Biochemist: The feature that stands out on this target, a bacterial DUF1585 domain-containing protein, is an arginine on an exposed helix, with a glutamate one turn before it and a histidine one turn after. The sequence, which may be one domain of a longer protein, is this: MRKLKPTPRAAAQFSLTHIVLDGGAQTTAEAVDLLVNQLLRVSLSPQAREALISTLDEELGTAQLAQAESYMEHGLRVVAHLIMSSPQFQLA
The binder is a 67-residue minibinder, and its starting sequence is this: SKEIKRLIEQLKIIAYIFSDPAGGYDDELAEEAKEILDKAENGEISEDELRDKFREFKRKVHRKLSQ

The predicted pose of the binder on its target:
């Protein structure tokens, strides 16, 4: 009667959390690097990269993504907005 | 091509960011990104047209975020 096959998670929600976790990121630095790679064609200066990592660290309260999995999306969006505000985004 | 797929993936991220009210919602930018995406995925524009539309769109995004 209730013969429901488990549906595969083919309908997994598109999100920045899924992008960074599926890309293998474990730390905020790795998440920043993944987002930069997705949104830019050029690298950032070391100083700009560190500023983004510090921003994400502050947003999440941890550098370990596993500790923030349930709430990291907002912090990832903040970082993505900063990347899109950079002049390097225009070159992409 | 690989370039078109790369641009489509970027547009998907951008459209997602602007369509969620929780973090930088902007209906106009989200709708424009989705329209460009739809044309690119249906083969309605060339790679050169997509690149041009995307460059212009990115300038709008940067201008909005820099206010």
């Amino acid at each position: 009667m209730r013969k429901l096959k488990p549906t595969p998670r083919a309908a997994a929600q598109f999100s920045l959390t899924h992008i960074v976790l599926d890309g293998g990121a474990q730390t905020t630095a790795e998440a920043v690097d993944l987002l930069v790679n997705q949104l830019l064609r050029v690298s950032l200066s070391p100083q700009a990269r560190e500023a983004l990592i510090s921003t994400l660290d502050e947003e999440l309260g941890t550098a370990q993504l596993a500790q923030a999995e349930s709430y990291m999306e907002h912090g990832l969006r903040v970082v993505a907005h900063l990347i899109m505000s950079s002049p390097q985004f225009q070159l992409a | 091509s690989k370039e078109i797929k790369r641009l489509i993936e970027q547009l998907k991220i951008i459209a997602y960011i602007f369509s969620d009210p929780a973090g930088g919602y902007d209906d106009e930018l989200a709708e424009e990104a989705k329209e460009i995406l739809d044309k690119a995925e249906n083969g309605e524009i060339s790679e050169d047209e997509l690149r041009d539309k995307f460059r212009e769109f990115k300038r709008k995004v940067h201008r909005k975020l820099s206010q």
How does the starting design meet that arginine?

Structural biologist: The arginine is the target's Arg77, between Glu73 and His81. In the model, the binder's Asp20 forms a salt bridge with it and Tyr16 hydrogen-bonds to both Arg77 and Glu73. Around them, helices 1 and 3 of the binder cover a greasier surface that includes the target's Phe14, Ile19, Met84 and Phe89. All of this, poses and outcomes alike, is computed; no assay stands behind it.

Biochemist: Take the first mutant, R6S, I17V and K58L. The first two substitutions sit on helix 1, the third on helix 3.

Structural biologist: The trio is disfavored by the calculation, so the starting design stays the best. There, Arg6 lies against the target's Arg41 despite the like charge, and Ile17 packs on His81 and Met84. Lys58 does more: its side chain hydrogen-bonds to the backbone of Phe89 and Ala92. The mutant has no reliable predicted pose, so its new contacts are unknown. Leucine cannot make lysine's hydrogen bonds, which may contribute, but three changes came together.

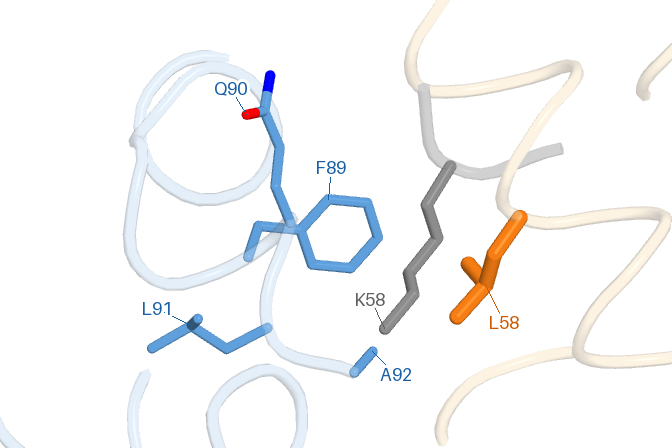
Close-up of K58L near the target's Phe89, Gln90, Leu91 and Ala92, with the old side chain gray, the new one orange and the target's residues blue. Only one of the repeated predictions is pictured each time, with dashes for its possible hydrogen bonds; the text goes by what most predictions agree on, which may be fewer bonds.

Biochemist: Next, I13S and I14K on helix 1, with H62R on helix 3.

Structural biologist: Also disfavored, and the starting design is kept. Ile13 packs on the target's Phe14, Ile19 and Gln38, Ile14 on Phe89, and His62 on Gln90. The model doesn't place this mutant with confidence either. A likely cost is putting a polar and a charged side chain where two greasy ones met greasy residues, though the share of each substitution can't be separated.

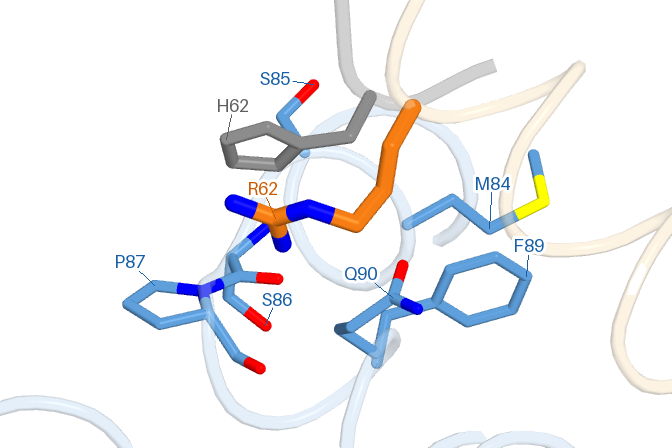
Close-up of H62R, with the target's Met84, Ser85, Ser86, Pro87, Phe89 and Gln90 drawn.

Biochemist: Now K39L on helix 2 and S66H near the end of helix 3.

Structural biologist: This pair is favored by the calculation and becomes the best design so far. Residue 39 has no steady contact with the target as lysine or as leucine. Residue 66 has none as serine, but His66 hydrogen-bonds through its side chain to the backbone of the target's Ser85 and packs against that residue. The new contact may well help, since histidine is larger and can still hydrogen-bond. The pair was tried together, however, so K39L can't be ruled out as a contributor.

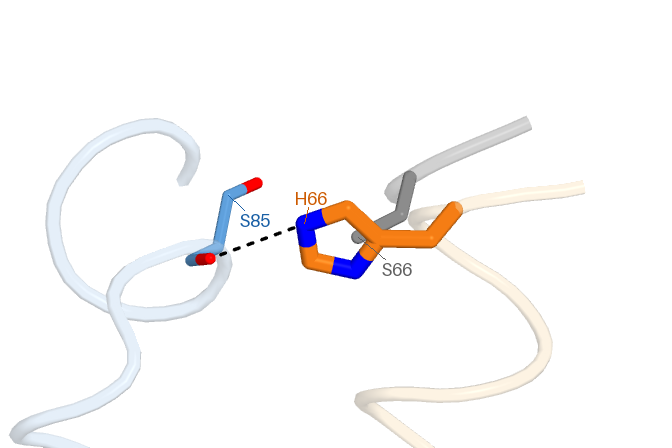
Close-up of S66H beside the target's Ser85.

Biochemist: On that design, K12L and I14L on helix 1, plus H62E on helix 3.

Structural biologist: Strongly disfavored, so the design with Leu39 and His66 stands. Before the change, Lys12 packs on the target's Phe14, Ile14 on Phe89 and His62 on Gln90. No dependable pose exists for the mutant. Leucine is as greasy as isoleucine, so polarity can't explain a problem at position 14, and the contacts don't show which substitution does the harm.

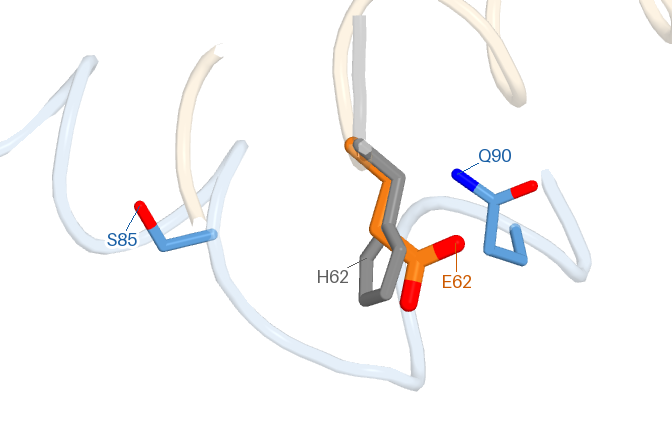
Close-up of H62E, laid onto the earlier design's pose, with the target's Ser85 and Gln90 drawn.

Biochemist: A single substitution now: R6E, on helix 1.

Structural biologist: It is disfavored, and Arg6 stays. In the best design so far, the Arg6 side chain hydrogen-bonds to the backbone of the target's Asn37 and sits near Arg41, a like charge. On charge alone, glutamate should suit Arg41 better, so that simple argument fails here. Losing the bond to Asn37 may matter, but the mutant's own pose is too uncertain to show it.

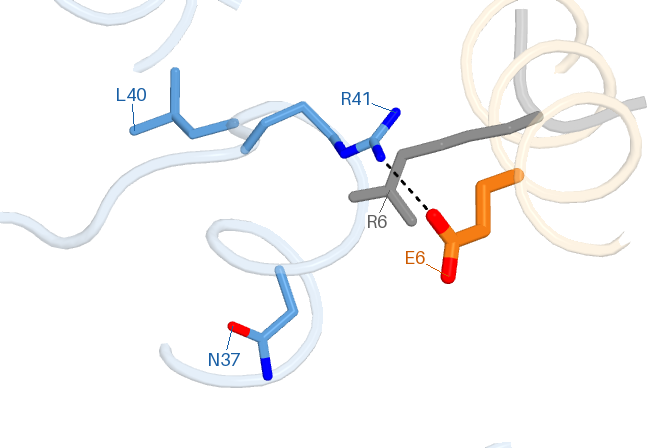
Close-up of R6E, with the target's Asn37, Leu40 and Arg41 drawn.

Biochemist: And I14N alone, in the middle of helix 1?

Structural biologist: Strongly disfavored; Ile14 remains. It packs on the target's Phe89, an aromatic and greasy partner. Asparagine is polar, and that mismatch is the probable reason, although the model gives no firm pose for the mutant. With only one substitution, the loss belongs to this position.

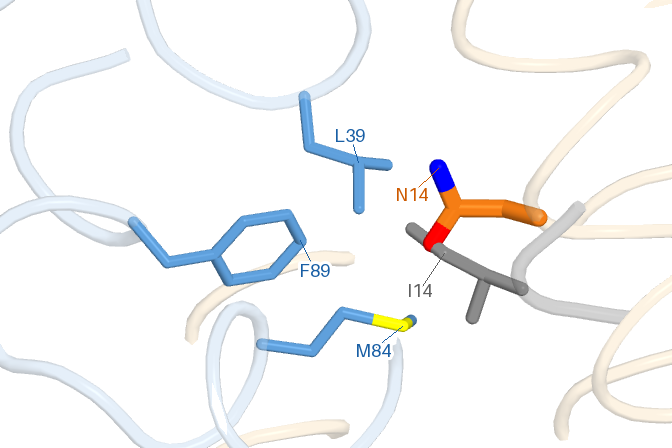
Close-up of I14N, with the target's Leu39, Met84 and Phe89 drawn.

Biochemist: Then G23A in the loop after helix 1, together with L65E on helix 3.

Structural biologist: The calculation neither favors nor disfavors it, so the best design so far is unchanged. Residue 23 keeps its backbone hydrogen bond to the target's His81 as glycine or alanine. Leu65 packs on Met84; Glu65 touches Met84, His81 and Ser85 and hydrogen-bonds to His81. That polar contact perhaps makes up for the lost greasiness, but the two substitutions aren't separated.

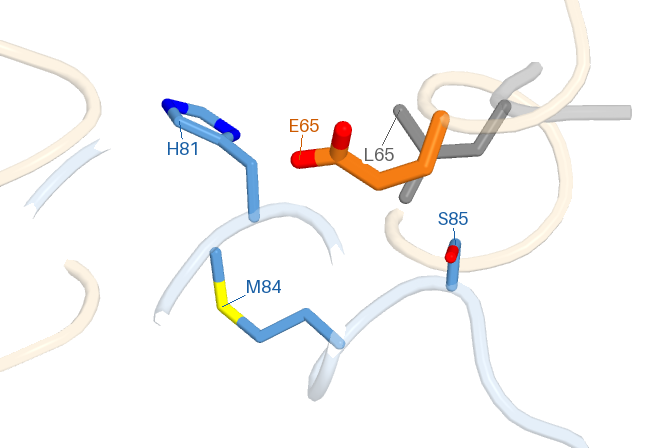
Close-up of L65E, with the target's His81, Met84 and Ser85 drawn.

Biochemist: I13F and I17S, both on helix 1.

Structural biologist: Disfavored, and both isoleucines are kept. Phe13 gives up the target's Phe14 but reaches Leu16 and Leu35, while holding on to Ile19, Gln38 and Leu39. Ser17 loses Ile17's packing on His81 and Met84, and its backbone hydrogen bond moves from Arg77 to His81. A small polar serine is probably a poor partner for Met84, yet the phenylalanine could share the blame.

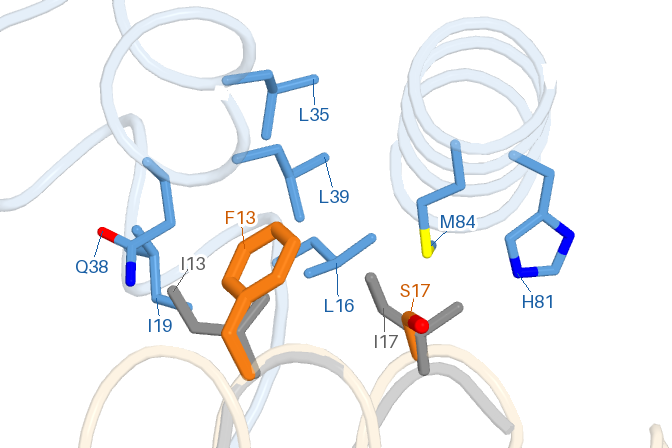
Close-up of I13F and I17S, the old binder laid onto the new pose, with target residues including Leu16, Ile19, Leu35, His81 and Met84.

Biochemist: The next mutant combines E9M on helix 1 with K53R and H62Y on helix 3.

Structural biologist: Favored, and all three substitutions carry forward. Glu9 only grazes the target's Gln38, whereas Met9 packs on both Gln38 and Phe14. Arg53, like Lys53, has no steady contact. Tyr62 stays on Gln90, as His62 did. Greasy methionine against Phe14 is a plausible source of the gain, but the trio gives no proof of that.

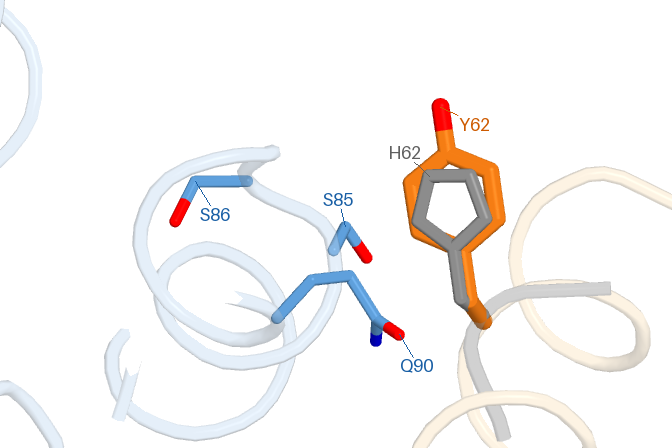
Close-up of H62Y, with the target's Ser85, Ser86 and Gln90 drawn.

Biochemist: On this new design, I13L on helix 1, D20Q in the loop and Y62F on helix 3.

Structural biologist: The calculation strongly disfavors the combination, so none of it is kept. Ile13 now packs on the target's Phe14, Leu16, Ile19 and Leu39, Asp20 holds its salt bridge with Arg77, and Tyr62 rests on Gln90. Glutamine has no charge and so can't form that salt bridge, a reasonable suspect. With three substitutions and no trustworthy pose, it remains only that.

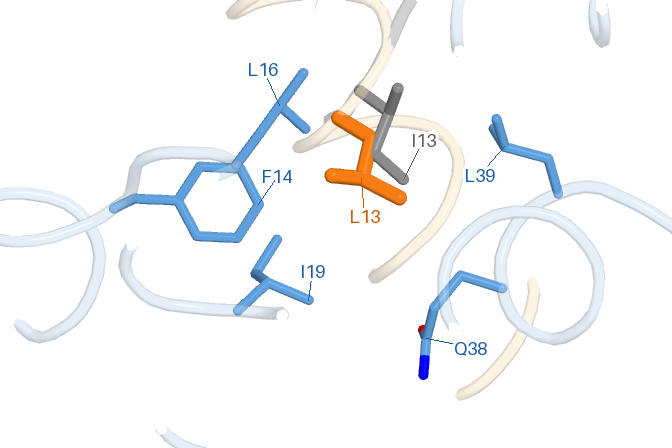
Close-up of I13L, with the target's Phe14, Leu16, Ile19, Gln38 and Leu39 drawn.

Biochemist: E3K at the start of helix 1, K34Q on helix 2 and L65F on helix 3.

Structural biologist: Disfavored; the best design so far is retained. Glu3 has a salt bridge with the target's Arg41, while Lys3 finds no steady contact, as might be expected from two positive charges. Gln34 makes only a faint approach to the target's Arg9. Phe65 touches the same His81, Met84 and Ser85 as Leu65. The change at position 3 is the most visible loss, but it isn't isolated.

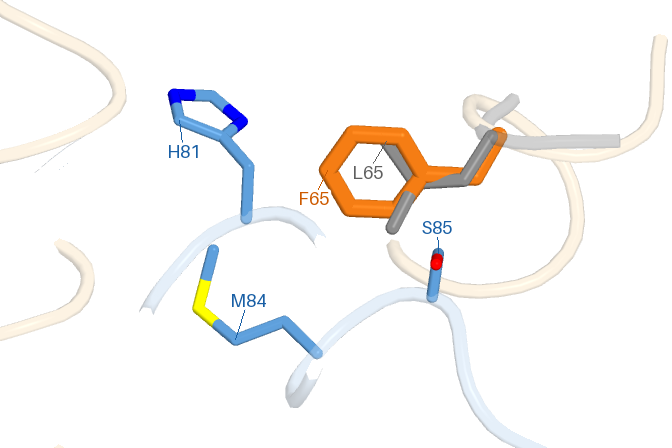
Close-up of L65F, with the target's His81, Met84 and Ser85 drawn.

Biochemist: L65V by itself?

Structural biologist: Disfavored, so Leu65 stays. Leucine packs on the target's His81, Met84 and Ser85; valine keeps only Ser85. Valine is smaller, and the lost contact with Met84 and His81 is the likely cost. Ile13 also loses Phe14 in this pose, so the effect isn't purely local.

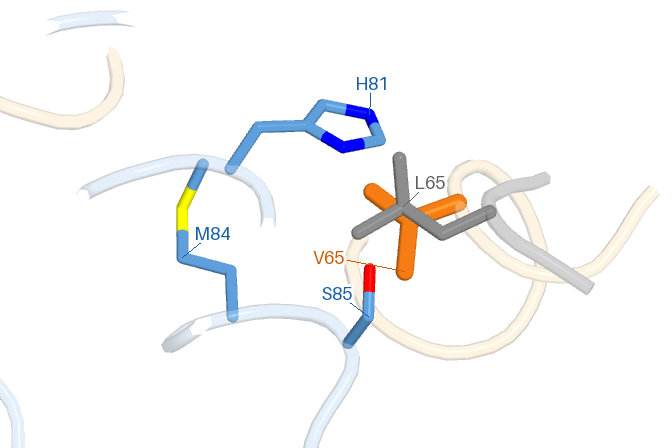
Close-up of L65V, with the target's His81, Met84 and Ser85 drawn.

Biochemist: Back to position 6 on helix 1, with R6I alone.

Structural biologist: This too is disfavored, and Arg6 is kept. The arginine lies along the target's Arg41, but Ile6 has no steady partner. Elsewhere, Lys58 loses its hydrogen bond to the backbone of Phe89, while Tyr62 gains Ser85 and Ser86. Losing arginine's long side chain may be what hurts, since removing the like charge brings no predicted benefit.

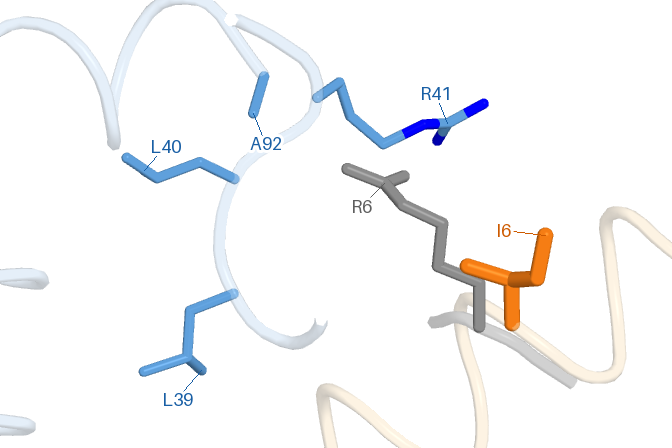
Close-up of R6I, with the target's Leu39, Leu40, Arg41 and Ala92 drawn.

Biochemist: G23F, a large aromatic in the loop.

Structural biologist: It makes no real difference to the calculation, and glycine stays. Gly23 hardly meets the target's His81, while Phe23 packs on His74, Arg77, Val78 and His81. So much added contact without a predicted gain is something the contacts themselves don't explain.

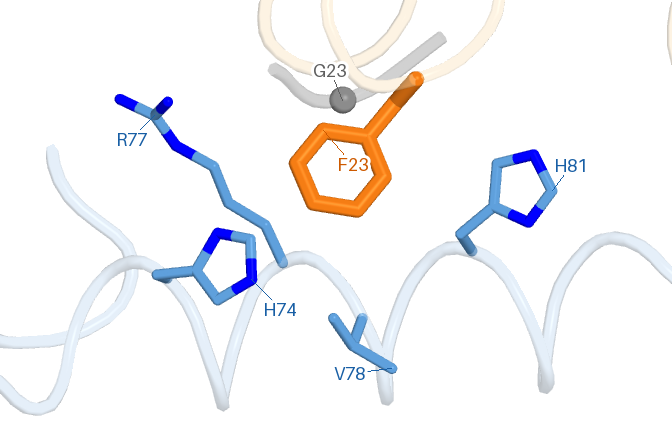
Close-up of G23F, with the target's His74, Arg77, Val78 and His81 drawn.

Biochemist: F54L, on helix 3.

Structural biologist: Favored, and Leu54 joins the best design so far. Neither side chain has a steady contact with the target, so any effect must be indirect. In the new pose Met9 reaches Ile19 and Phe18 reaches Met84, yet Lys58 loses its hydrogen bond to the backbone of Phe89. Those mixed shifts don't account for the result.

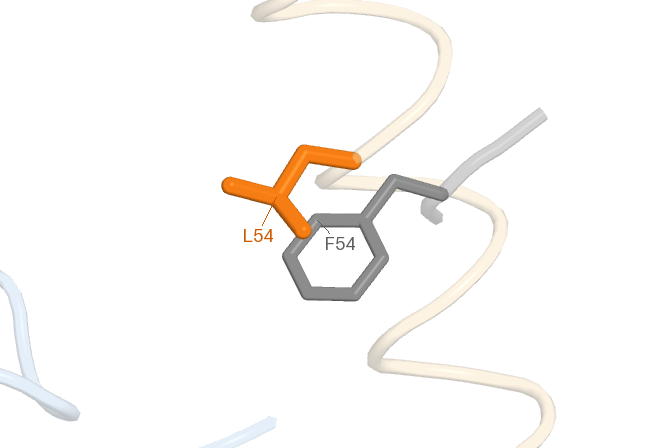
Close-up of F54L, where no target residue is close enough to be drawn.

Biochemist: I17V and F18M near the end of helix 1, with A30I on helix 2.

Structural biologist: The trio is favored and replaces the best design so far. Val17 keeps the target's His81 and Met84 but drops Arg77. Met18 stays on Met84, as Phe18 did, and residue 30 has no steady contact before or after. Ile14 gains Leu39, while Glu3 loses its salt bridge with Arg41. Greasy contact with Met84 is preserved, but the contacts don't show which substitution brings the gain.

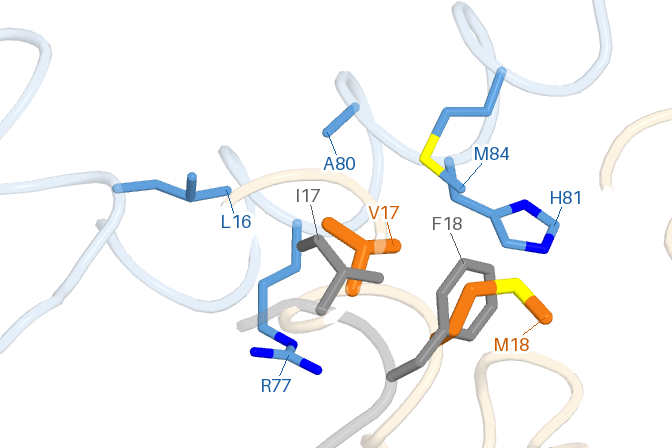
Close-up of I17V and F18M, with the target's Leu16, Arg77, Ala80, His81 and Met84 drawn.

Biochemist: K12R on helix 1, then Y62L and L65F on helix 3.

Structural biologist: Strongly disfavored, so all three are dropped. Arg12 still packs on the target's Phe14. Tyr62 touches Ser85, Ser86, Pro87 and Gln90; Leu62 loses Ser86 and Pro87 but gains Phe89. Phe65 trades Met84 for His81 and Ser85, and His66 loses its contacts with Ser85 altogether. Leucine lacks tyrosine's aromatic ring and hydroxyl, which may matter here, though the three substitutions can't be told apart.

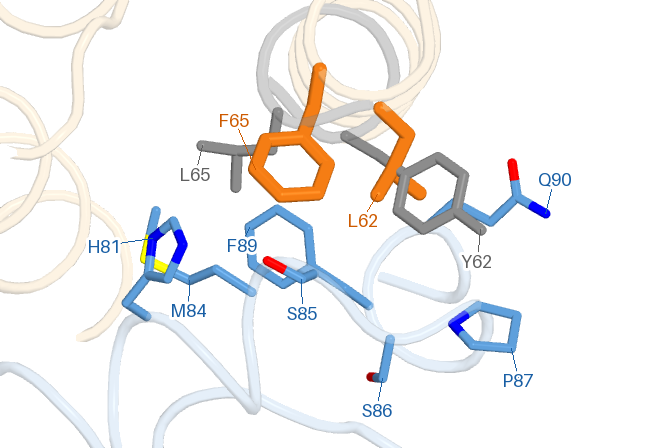
Close-up of Y62L and L65F, with target residues including His81, Met84, Ser85, Pro87, Phe89 and Gln90.

Biochemist: R6N and S19Q, both on helix 1.

Structural biologist: Neither favored nor disfavored, so the best design so far keeps Arg6 and Ser19. Here Arg6 has a backbone hydrogen bond to the target's Gln38, and Asn6 merely brushes that residue. Ser19 is only marginally near Arg77, and Gln19 has no steady contact. Little contact is at stake, which fits the flat result.

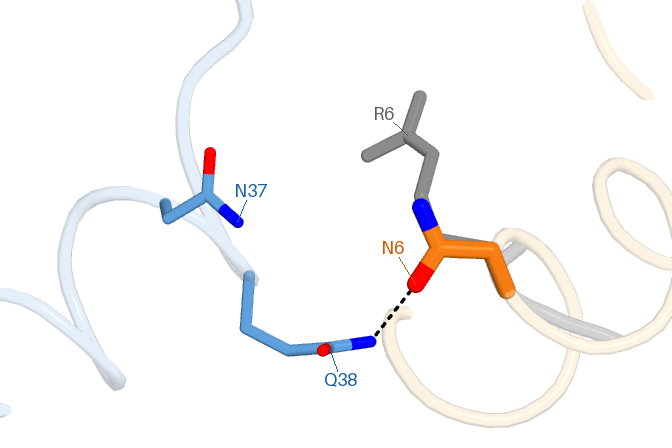
Close-up of R6N, with the target's Asn37 and Gln38 drawn.

Biochemist: Which design is the overall best?

Structural biologist: The mutant that brought in Val17, Met18 and Ile30. It is predicted to be far better than the start, with a confident interface, and it also carries Met9, Leu39, Arg53, Leu54, Tyr62 and His66. Its sequence is this: SKEIKRLIMQLKIIAYVMSDPAGGYDDELIEEAKEILDLAENGEISEDELRDRLREFKRKVYRKLHQ

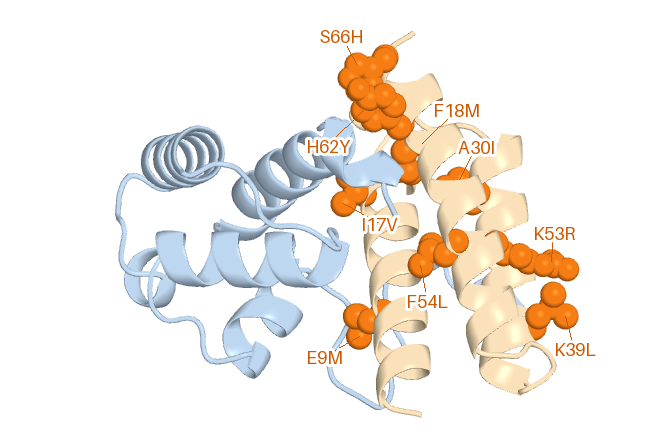
The whole final complex, with the target pale blue, the binder pale orange and the side chains that differ from the start shown as orange spheres.

Biochemist: So what does this target want from a binder?

Structural biologist: The predictions favor a greasy strip on helix 1. Position 14 needs a greasy side chain against the target's Phe89, Met84 and Leu39; asparagine alone is strongly disfavored there. Isoleucine is the safest choice at 13, since serine, phenylalanine and leucine all appear in disfavored combinations. Valine at 17 and methionine at 9 and 18 belong to favored ones, and serine at 17 to a disfavored one.

Biochemist: And on helix 3?

Structural biologist: Leucine at 65 looks best. Valine alone is disfavored, phenylalanine appears in two disfavored combinations, and glutamate is tolerated alongside G23A. Tyrosine at 62 and histidine at 66 suit the stretch around Ser85 to Gln90, with the caution that each arrived in company. Lys58 is worth keeping for its hydrogen bonds to the target's backbone.

Biochemist: What about the charged residues?

Structural biologist: Keep Asp20 opposite Arg77, with Tyr16 beside it; the only replacement tried at 20 falls in a strongly disfavored trio. At position 6, avoid glutamate and isoleucine, each disfavored alone, while asparagine passes without penalty in a pair. Glu3 is less clear: lysine there is in a disfavored trio, yet the final design does without the salt bridge to Arg41.

Biochemist: Is more contact always better?

Structural biologist: No. Phenylalanine at 23 adds plenty and gains nothing, while leucine at 54 touches nothing and is favored. The predictions reward matched chemistry at the core positions, and some of what they reward lies outside the interface, where contacts can't explain it.